# Fitting an antibody to the surface of NapD

How do we cover a greasy patch of protein while satisfying the polar groups around it? Our target is NapD, the periplasmic nitrate reductase chaperone of Zhouia amylolytica. Its site offers hydrophobic side chains on strands and a helix, bordered by acidic groups and loops with exposed backbone. Our binder is an antibody Fv.

The target sequence: MPIISYLAHPYKGKKDNLVQEILRVKGCEVIPAQNEELLIVVTETSSKQEEEILKAKLDAIPSMKLLTMVSGFETPID

The starting heavy and light chains: VH: EVQLLESGPGLVKPSQTLSLTCTVSGGSVSSNTVLWSWIRQHPGKGLEWIGYIFSNVLTDYNPSLKSRVAMSVDTSKNQFSLTLSSVTAADTAVYYCARITISIRTSAIWGQGTLVTVSS VL: DIQMTQSPSSLSASVGDRVTIACRASQSVYNYLNWYQQKPGKAPKLLIYAASNLGSGVPSRFSGSGSGTDFTLTISSVRPEDFATYFCQQIGYYGNTFGQGTKVDIK

Numbering runs sequentially along each chain. Residues labelled heavy or light belong to the antibody, and the partners they contact belong to NapD. Every structure and every effect on binding comes from a prediction model, with nothing measured.

## 1. Heavy T33D + S103R

With heavy T33D + S103R, the binder is predicted to hold the target about as firmly as the starting design, which remains the current lead. Heavy Ser103 only grazes Glu29 and Glu44, whereas the longer arginine packs against Ile3 and Pro76. Heavy position 33 stays marginal. Meanwhile heavy Ile104 leaves Glu44 and light Tyr32 loses its hydrogen bond to the Val30 backbone, so gains and losses may cancel.

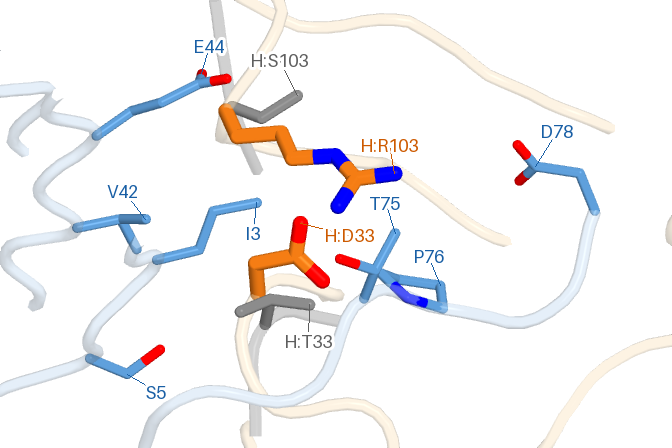
Heavy T33D + S103R near target Ile3, Ser5 and Pro76, with old side chains gray, new ones orange and target residues blue. The close-ups each come from a single predicted structure, whose polar contacts are dashed; some don't hold up in repeat predictions, and the text doesn't count them.

## 2. Light G92S + Y93F

Given light G92S + Y93F, the binder is expected to bind much as before. Removing the hydroxyl from light Tyr93 keeps the ring on Pro32 while exchanging Val19 for Asp16, and light Ser92 just brushes Pro32. The hydroxyl appears dispensable, but we keep neither substitution.

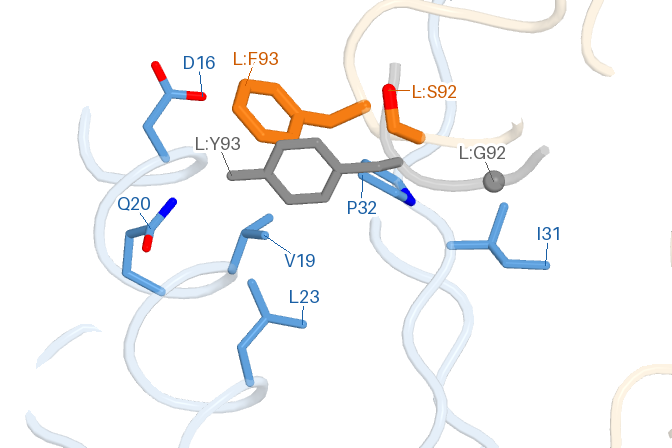
Light G92S + Y93F beside target Asp16, Val19 and Pro32.

## 3. Heavy S103R + I104S

The mutant heavy S103R + I104S outperforms the current lead in the prediction and replaces it. Heavy Arg103 packs on Ile3, where serine did not reach. Heavy position 104 gives up its packing on Glu44, becoming a small polar residue at the fringe of Glu29 and Glu44. A positive charge plausibly suits this acidic neighborhood, but arginine brought no net gain alongside T33D, so the combination seems to matter.

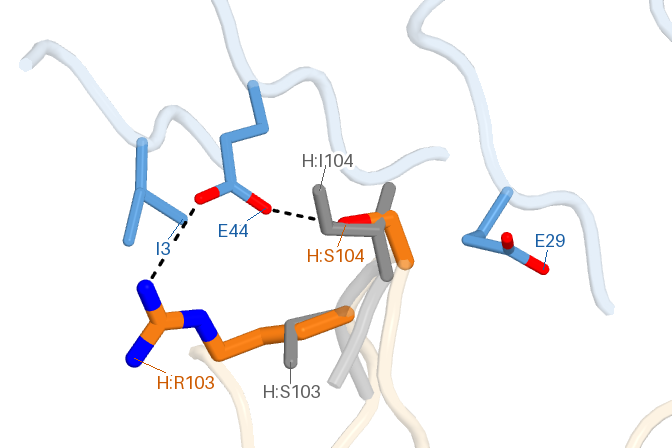
Heavy S103R + I104S with target Ile3, Glu29 and Glu44.

## 4. Heavy N32I + light Y30M

For heavy N32I + light Y30M, the model expects binding to hold steady, and the current lead stays. Heavy Ile32 keeps the backbone hydrogen bond to Ser5 and trades asparagine's bond to Val70 for a backbone pairing with Phe73. Light Met30 loses tyrosine's hydrogen bond to Gln20 and most of its contact with Leu23. The interface rearranges without a net benefit.

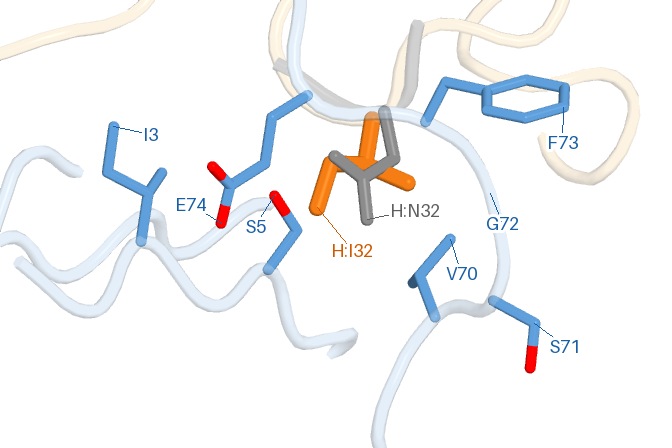
Heavy N32I among target Ser5, Val70, Gly72 and Phe73.

## 5. Heavy S30K + I102L

If we make heavy S30K + I102L, binding is likely to be comparable, so we leave both behind. Heavy Leu102 covers Ile31 and Val42 just as isoleucine does, suggesting that either aliphatic shape fits this patch. Heavy Lys30 still lies against Phe73 but lacks serine's hydrogen bond to its backbone.

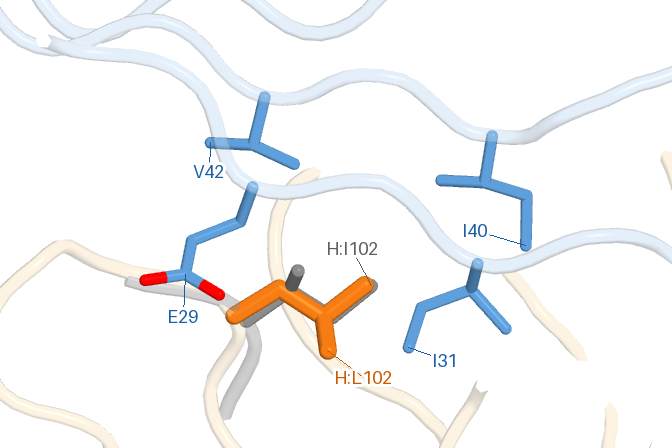
Heavy I102L facing target Ile31 and Val42.

## 6. Heavy S104L + light Y93L

With heavy S104L + light Y93L, predicted affinity goes up, and this mutant becomes the current lead. Light Tyr93 was resting on Val19; leucine now packs against Leu23 and Pro32, a sensible match for nonpolar surface. Heavy Leu104 makes no lasting contact. Backbone hydrogen bonds also form, from heavy Asn32 to Phe73, and light Tyr32 regains its bond to Val30. Light Leu93 is the more direct explanation, though it is not tested alone.

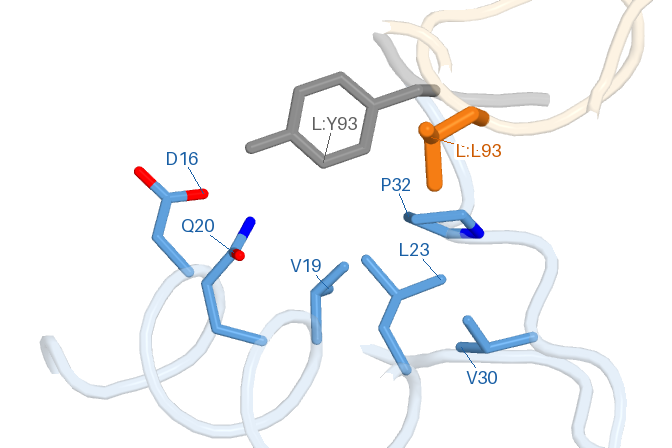
Light Y93L near target Val19, Leu23 and Pro32.

## 7. Heavy L58G + light L93M

With heavy L58G + light L93M, the modelled binder holds the target far less firmly, and we discard the pair. Heavy Leu58 spans Ala33, Glu36, Leu38 and Ile40, and glycine surrenders all of that. Light Met93 only skims the surface that leucine packed against. Hydrophobic contact thins at both sites, which probably explains the size of the drop.

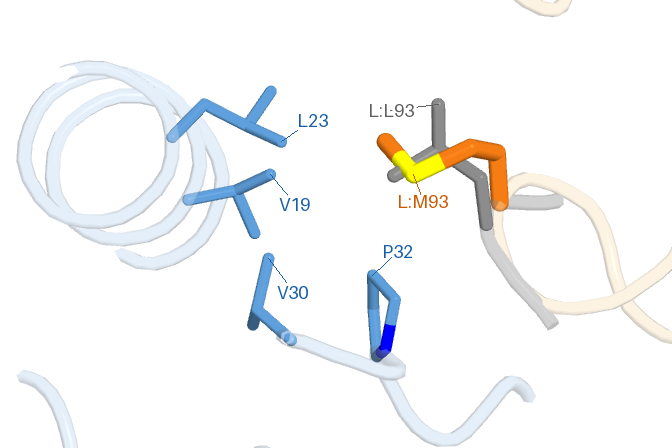
Light L93M with target Val19, Leu23 and Pro32.

## 8. Heavy G27T + S30T + L104D + light Y30Q

Carrying heavy G27T + S30T + L104D + light Y30Q, the binder is predicted to bind about as readily as before, so nothing is adopted. The heavy positions have little or no contact before or after, even with Asp104 near Glu29. Light Gln30 gives up tyrosine's bond to Gln20 and its packing on Leu23. As with methionine there, the tyrosine looks replaceable.

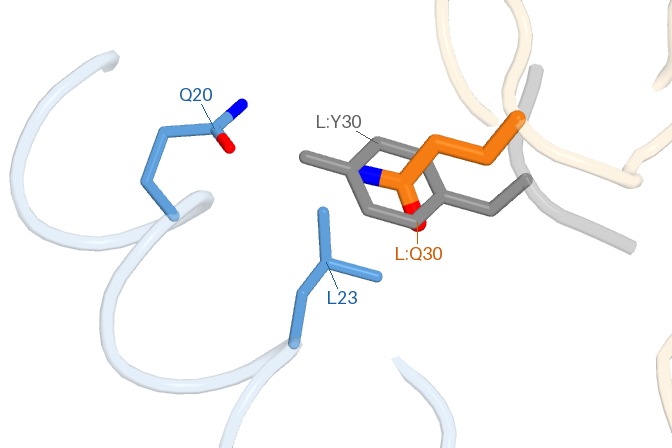
Light Y30Q beside target Gln20 and Leu23.

## 9. Heavy D60S + R99K + L104K + light G92R

The set heavy D60S + R99K + L104K + light G92R underperforms the current lead in the model and is dropped. Heavy Asp60 packs on Ala33 and Gln34 and bonds to the backbone of Gln34 and Asn35; serine retains only the Gln34 bond. Heavy Lys99 swaps a hydrogen bond to Thr75 for a salt bridge with Glu74, while heavy Lys104 and light Arg92 hardly engage. The loosened grip on the loop is a plausible cause.

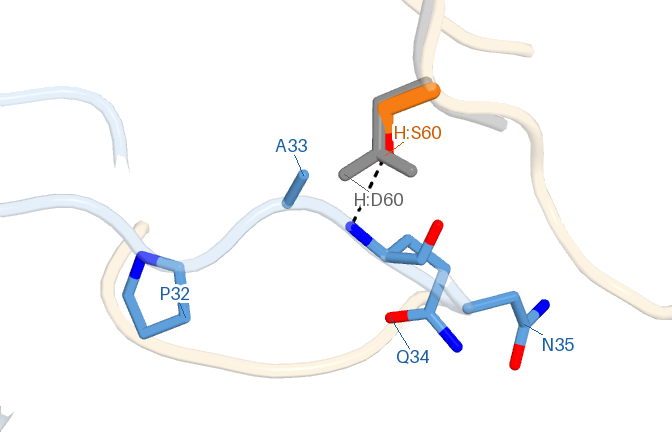
Heavy D60S at target Ala33, Gln34 and Asn35.

## 10. Heavy L35G + D60G + I102W + light Y30F

For heavy L35G + D60G + I102W + light Y30F, the model expects binding to fall sharply, and we keep the current lead. The mutant cannot be placed reliably, so we can only reason from the old contacts. The glycines remove heavy Leu35 from Ile31 and heavy Asp60 from its loop, tryptophan may crowd Ile31 and Val42, and light Phe30 lacks the hydroxyl that bonded to Gln20.

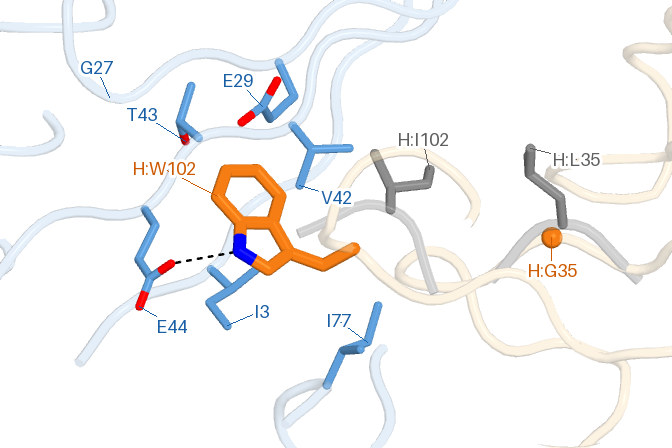
Heavy L35G + I102W, with target Ile3, Glu29, Val42 and Glu44 drawn.

## 11. Heavy Y52I + S55L

If heavy Y52I + S55L is made, binding is likely to be poorer, so we pass on it. Heavy Leu55 adds packing on Val70, which serine only grazed, but heavy Ile52 loses the contact that tyrosine made with Ile40. The ring's reach may be worth more than the new contact.

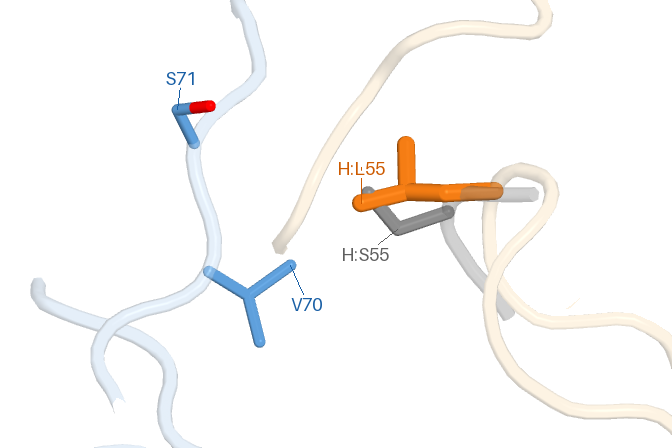
Heavy S55L next to target Val70 and Ser71.

## 12. Heavy S28Y + S55G + D60F + R103Y

With heavy S28Y + S55G + D60F + R103Y, computed affinity is far down, and the mutant is set aside. In the current lead, heavy Arg103 forms salt bridges with Glu29 and Glu44; neutral tyrosine can only pack, here on Ile3 and Glu29. Heavy Phe60 abandons the Gln34 loop, and heavy Gly55 remains marginal. Heavy Tyr28 finds Ile77, but the antibody shifts, pulling heavy Tyr52 off Ile40 and heavy Phe54 off Leu7. Added rings seem a poor exchange for polar anchors.

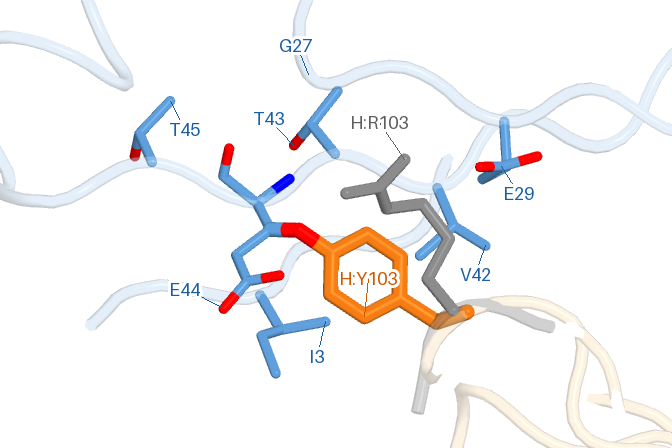
Heavy R103Y near target Ile3, Glu29 and Glu44.

## 13. Heavy V29I + T101N + A108K + light N96Q

With heavy V29I + T101N + A108K + light N96Q, the binder is predicted to hold the target more firmly, and all four enter the current lead. None touches NapD consistently, before or after. Heavy Arg105 takes over the hydrogen bond to the Val30 backbone from light Tyr32. The loops may be settling differently, but the contacts do not really explain this gain.

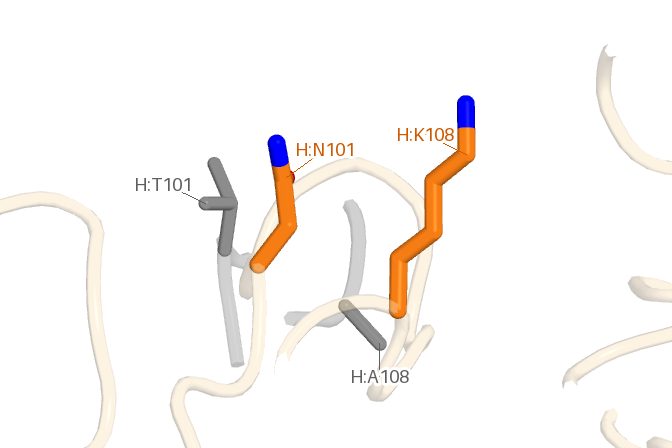
Heavy T101N + A108K, with no target residue close enough to draw.

## 14. Heavy L35F + light Y32E

Given heavy L35F + light Y32E, the binder is expected to bind far less readily, and neither is kept. Heavy Phe35 packs more fully on Ile31 and Ile40 than leucine does. Light Glu32, however, loses tyrosine's packing on Leu23 and puts a negative charge near Glu29. Repulsion is the natural suspect, though we cannot clear the bulkier phenylalanine.

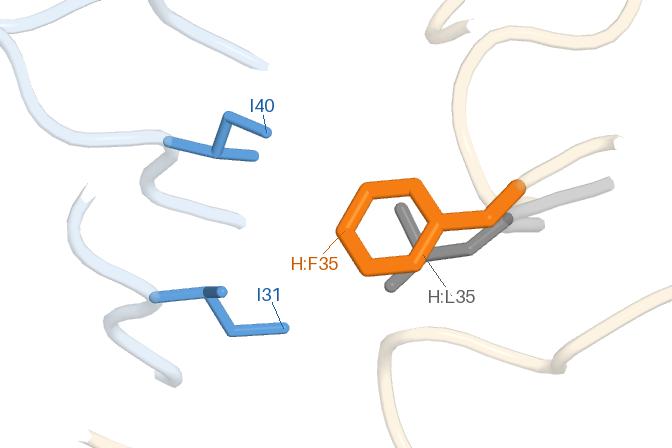
Heavy L35F against target Ile31 and Ile40.

## 15. Heavy R103S + light G92F

The pair heavy R103S + light G92F falls far behind the current lead in the prediction and is rejected. Returning heavy 103 to serine erases the Glu44 salt bridge and the packing on Ile3 and Val42. Light Phe92 reaches Val19 and Leu23, which glycine cannot, yet heavy Arg105 loses its bond to Val30. This fits an important role for heavy Arg103 without isolating it.

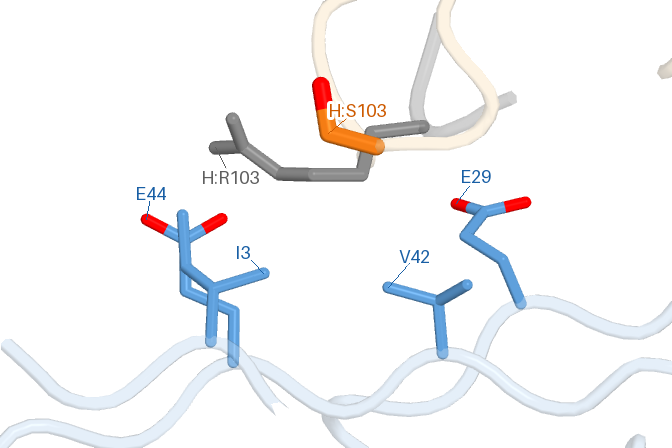
Heavy R103S with target Ile3, Val42 and Glu44.

## 16. Heavy D60Q + light L93V

For heavy D60Q + light L93V, the model expects binding to fall steeply, so the current lead stands. Heavy Gln60 preserves aspartate's loop contacts and even adds a hydrogen bond to Glu36. The shorter light Val93 loses Val19 and scarcely reaches Pro32. That points toward the valine, although glutamine may carry a cost the contacts do not show.

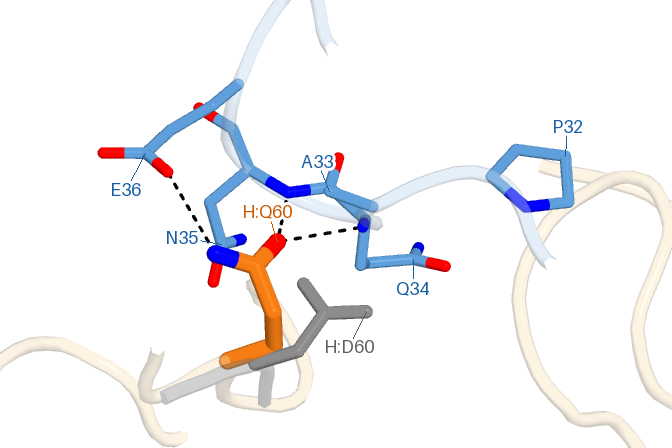
Heavy D60Q along target Ala33, Gln34, Asn35 and Glu36.

## 17. Heavy S31P + light G95A

If we make heavy S31P + light G95A, binding is likely to be comparable, and we retain neither. Both positions start with only glancing contact. Heavy Pro31 now packs on Thr75, and light Ala95 packs on Gln34 and bonds to it through its backbone. These extra contacts bring no evident benefit.

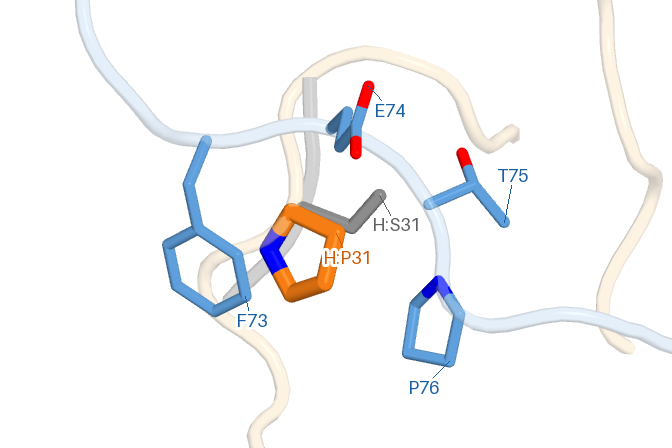
Heavy S31P near target Phe73, Glu74 and Thr75.

## What NapD asks of a binder

Our best design is mutant 13, predicted to bind far better than the start, with a confidently modelled interface. It carries heavy V29I + T101N + S103R + I104L + A108K and light Y93L + N96Q.

Its sequences: VH: EVQLLESGPGLVKPSQTLSLTCTVSGGSISSNTVLWSWIRQHPGKGLEWIGYIFSNVLTDYNPSLKSRVAMSVDTSKNQFSLTLSSVTAADTAVYYCARINIRLRTSKIWGQGTLVTVSS VL: DIQMTQSPSSLSASVGDRVTIACRASQSVYNYLNWYQQKPGKAPKLLIYAASNLGSGVPSRFSGSGSGTDFTLTISSVRPEDFATYFCQQIGLYGQTFGQGTKVDIK

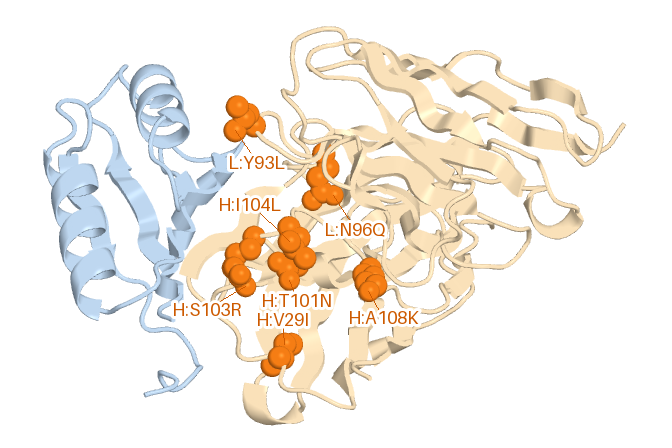
The final complex, with the target pale blue, the binder pale orange and side chains that differ from the start as orange spheres.

The predictions favor continuous hydrophobic cover. Heavy Tyr52, Phe54 and Leu58 converge on Ile40, isoleucine or leucine at heavy 102 covers Ile31 and Val42, and light Tyr32 and Leu93 take Leu23, Val19 and Pro32. Around that core they favor heavy Asp60 on the backbone of Gln34 and Asn35, with heavy Arg103 and Arg105 answering Glu44 and Glu29. Heavy position 32 bonds to Ser5 through its backbone, and light 30 tolerates several side chains.

Since substitutions always come in groups, individual roles remain inferences. With that caution, the predictions argue against shrinking heavy Leu58 or light Leu93, removing the heavy Tyr52 ring, stripping the charge from heavy 103, replacing heavy Asp60, or placing an acid at light 32 beside Glu29.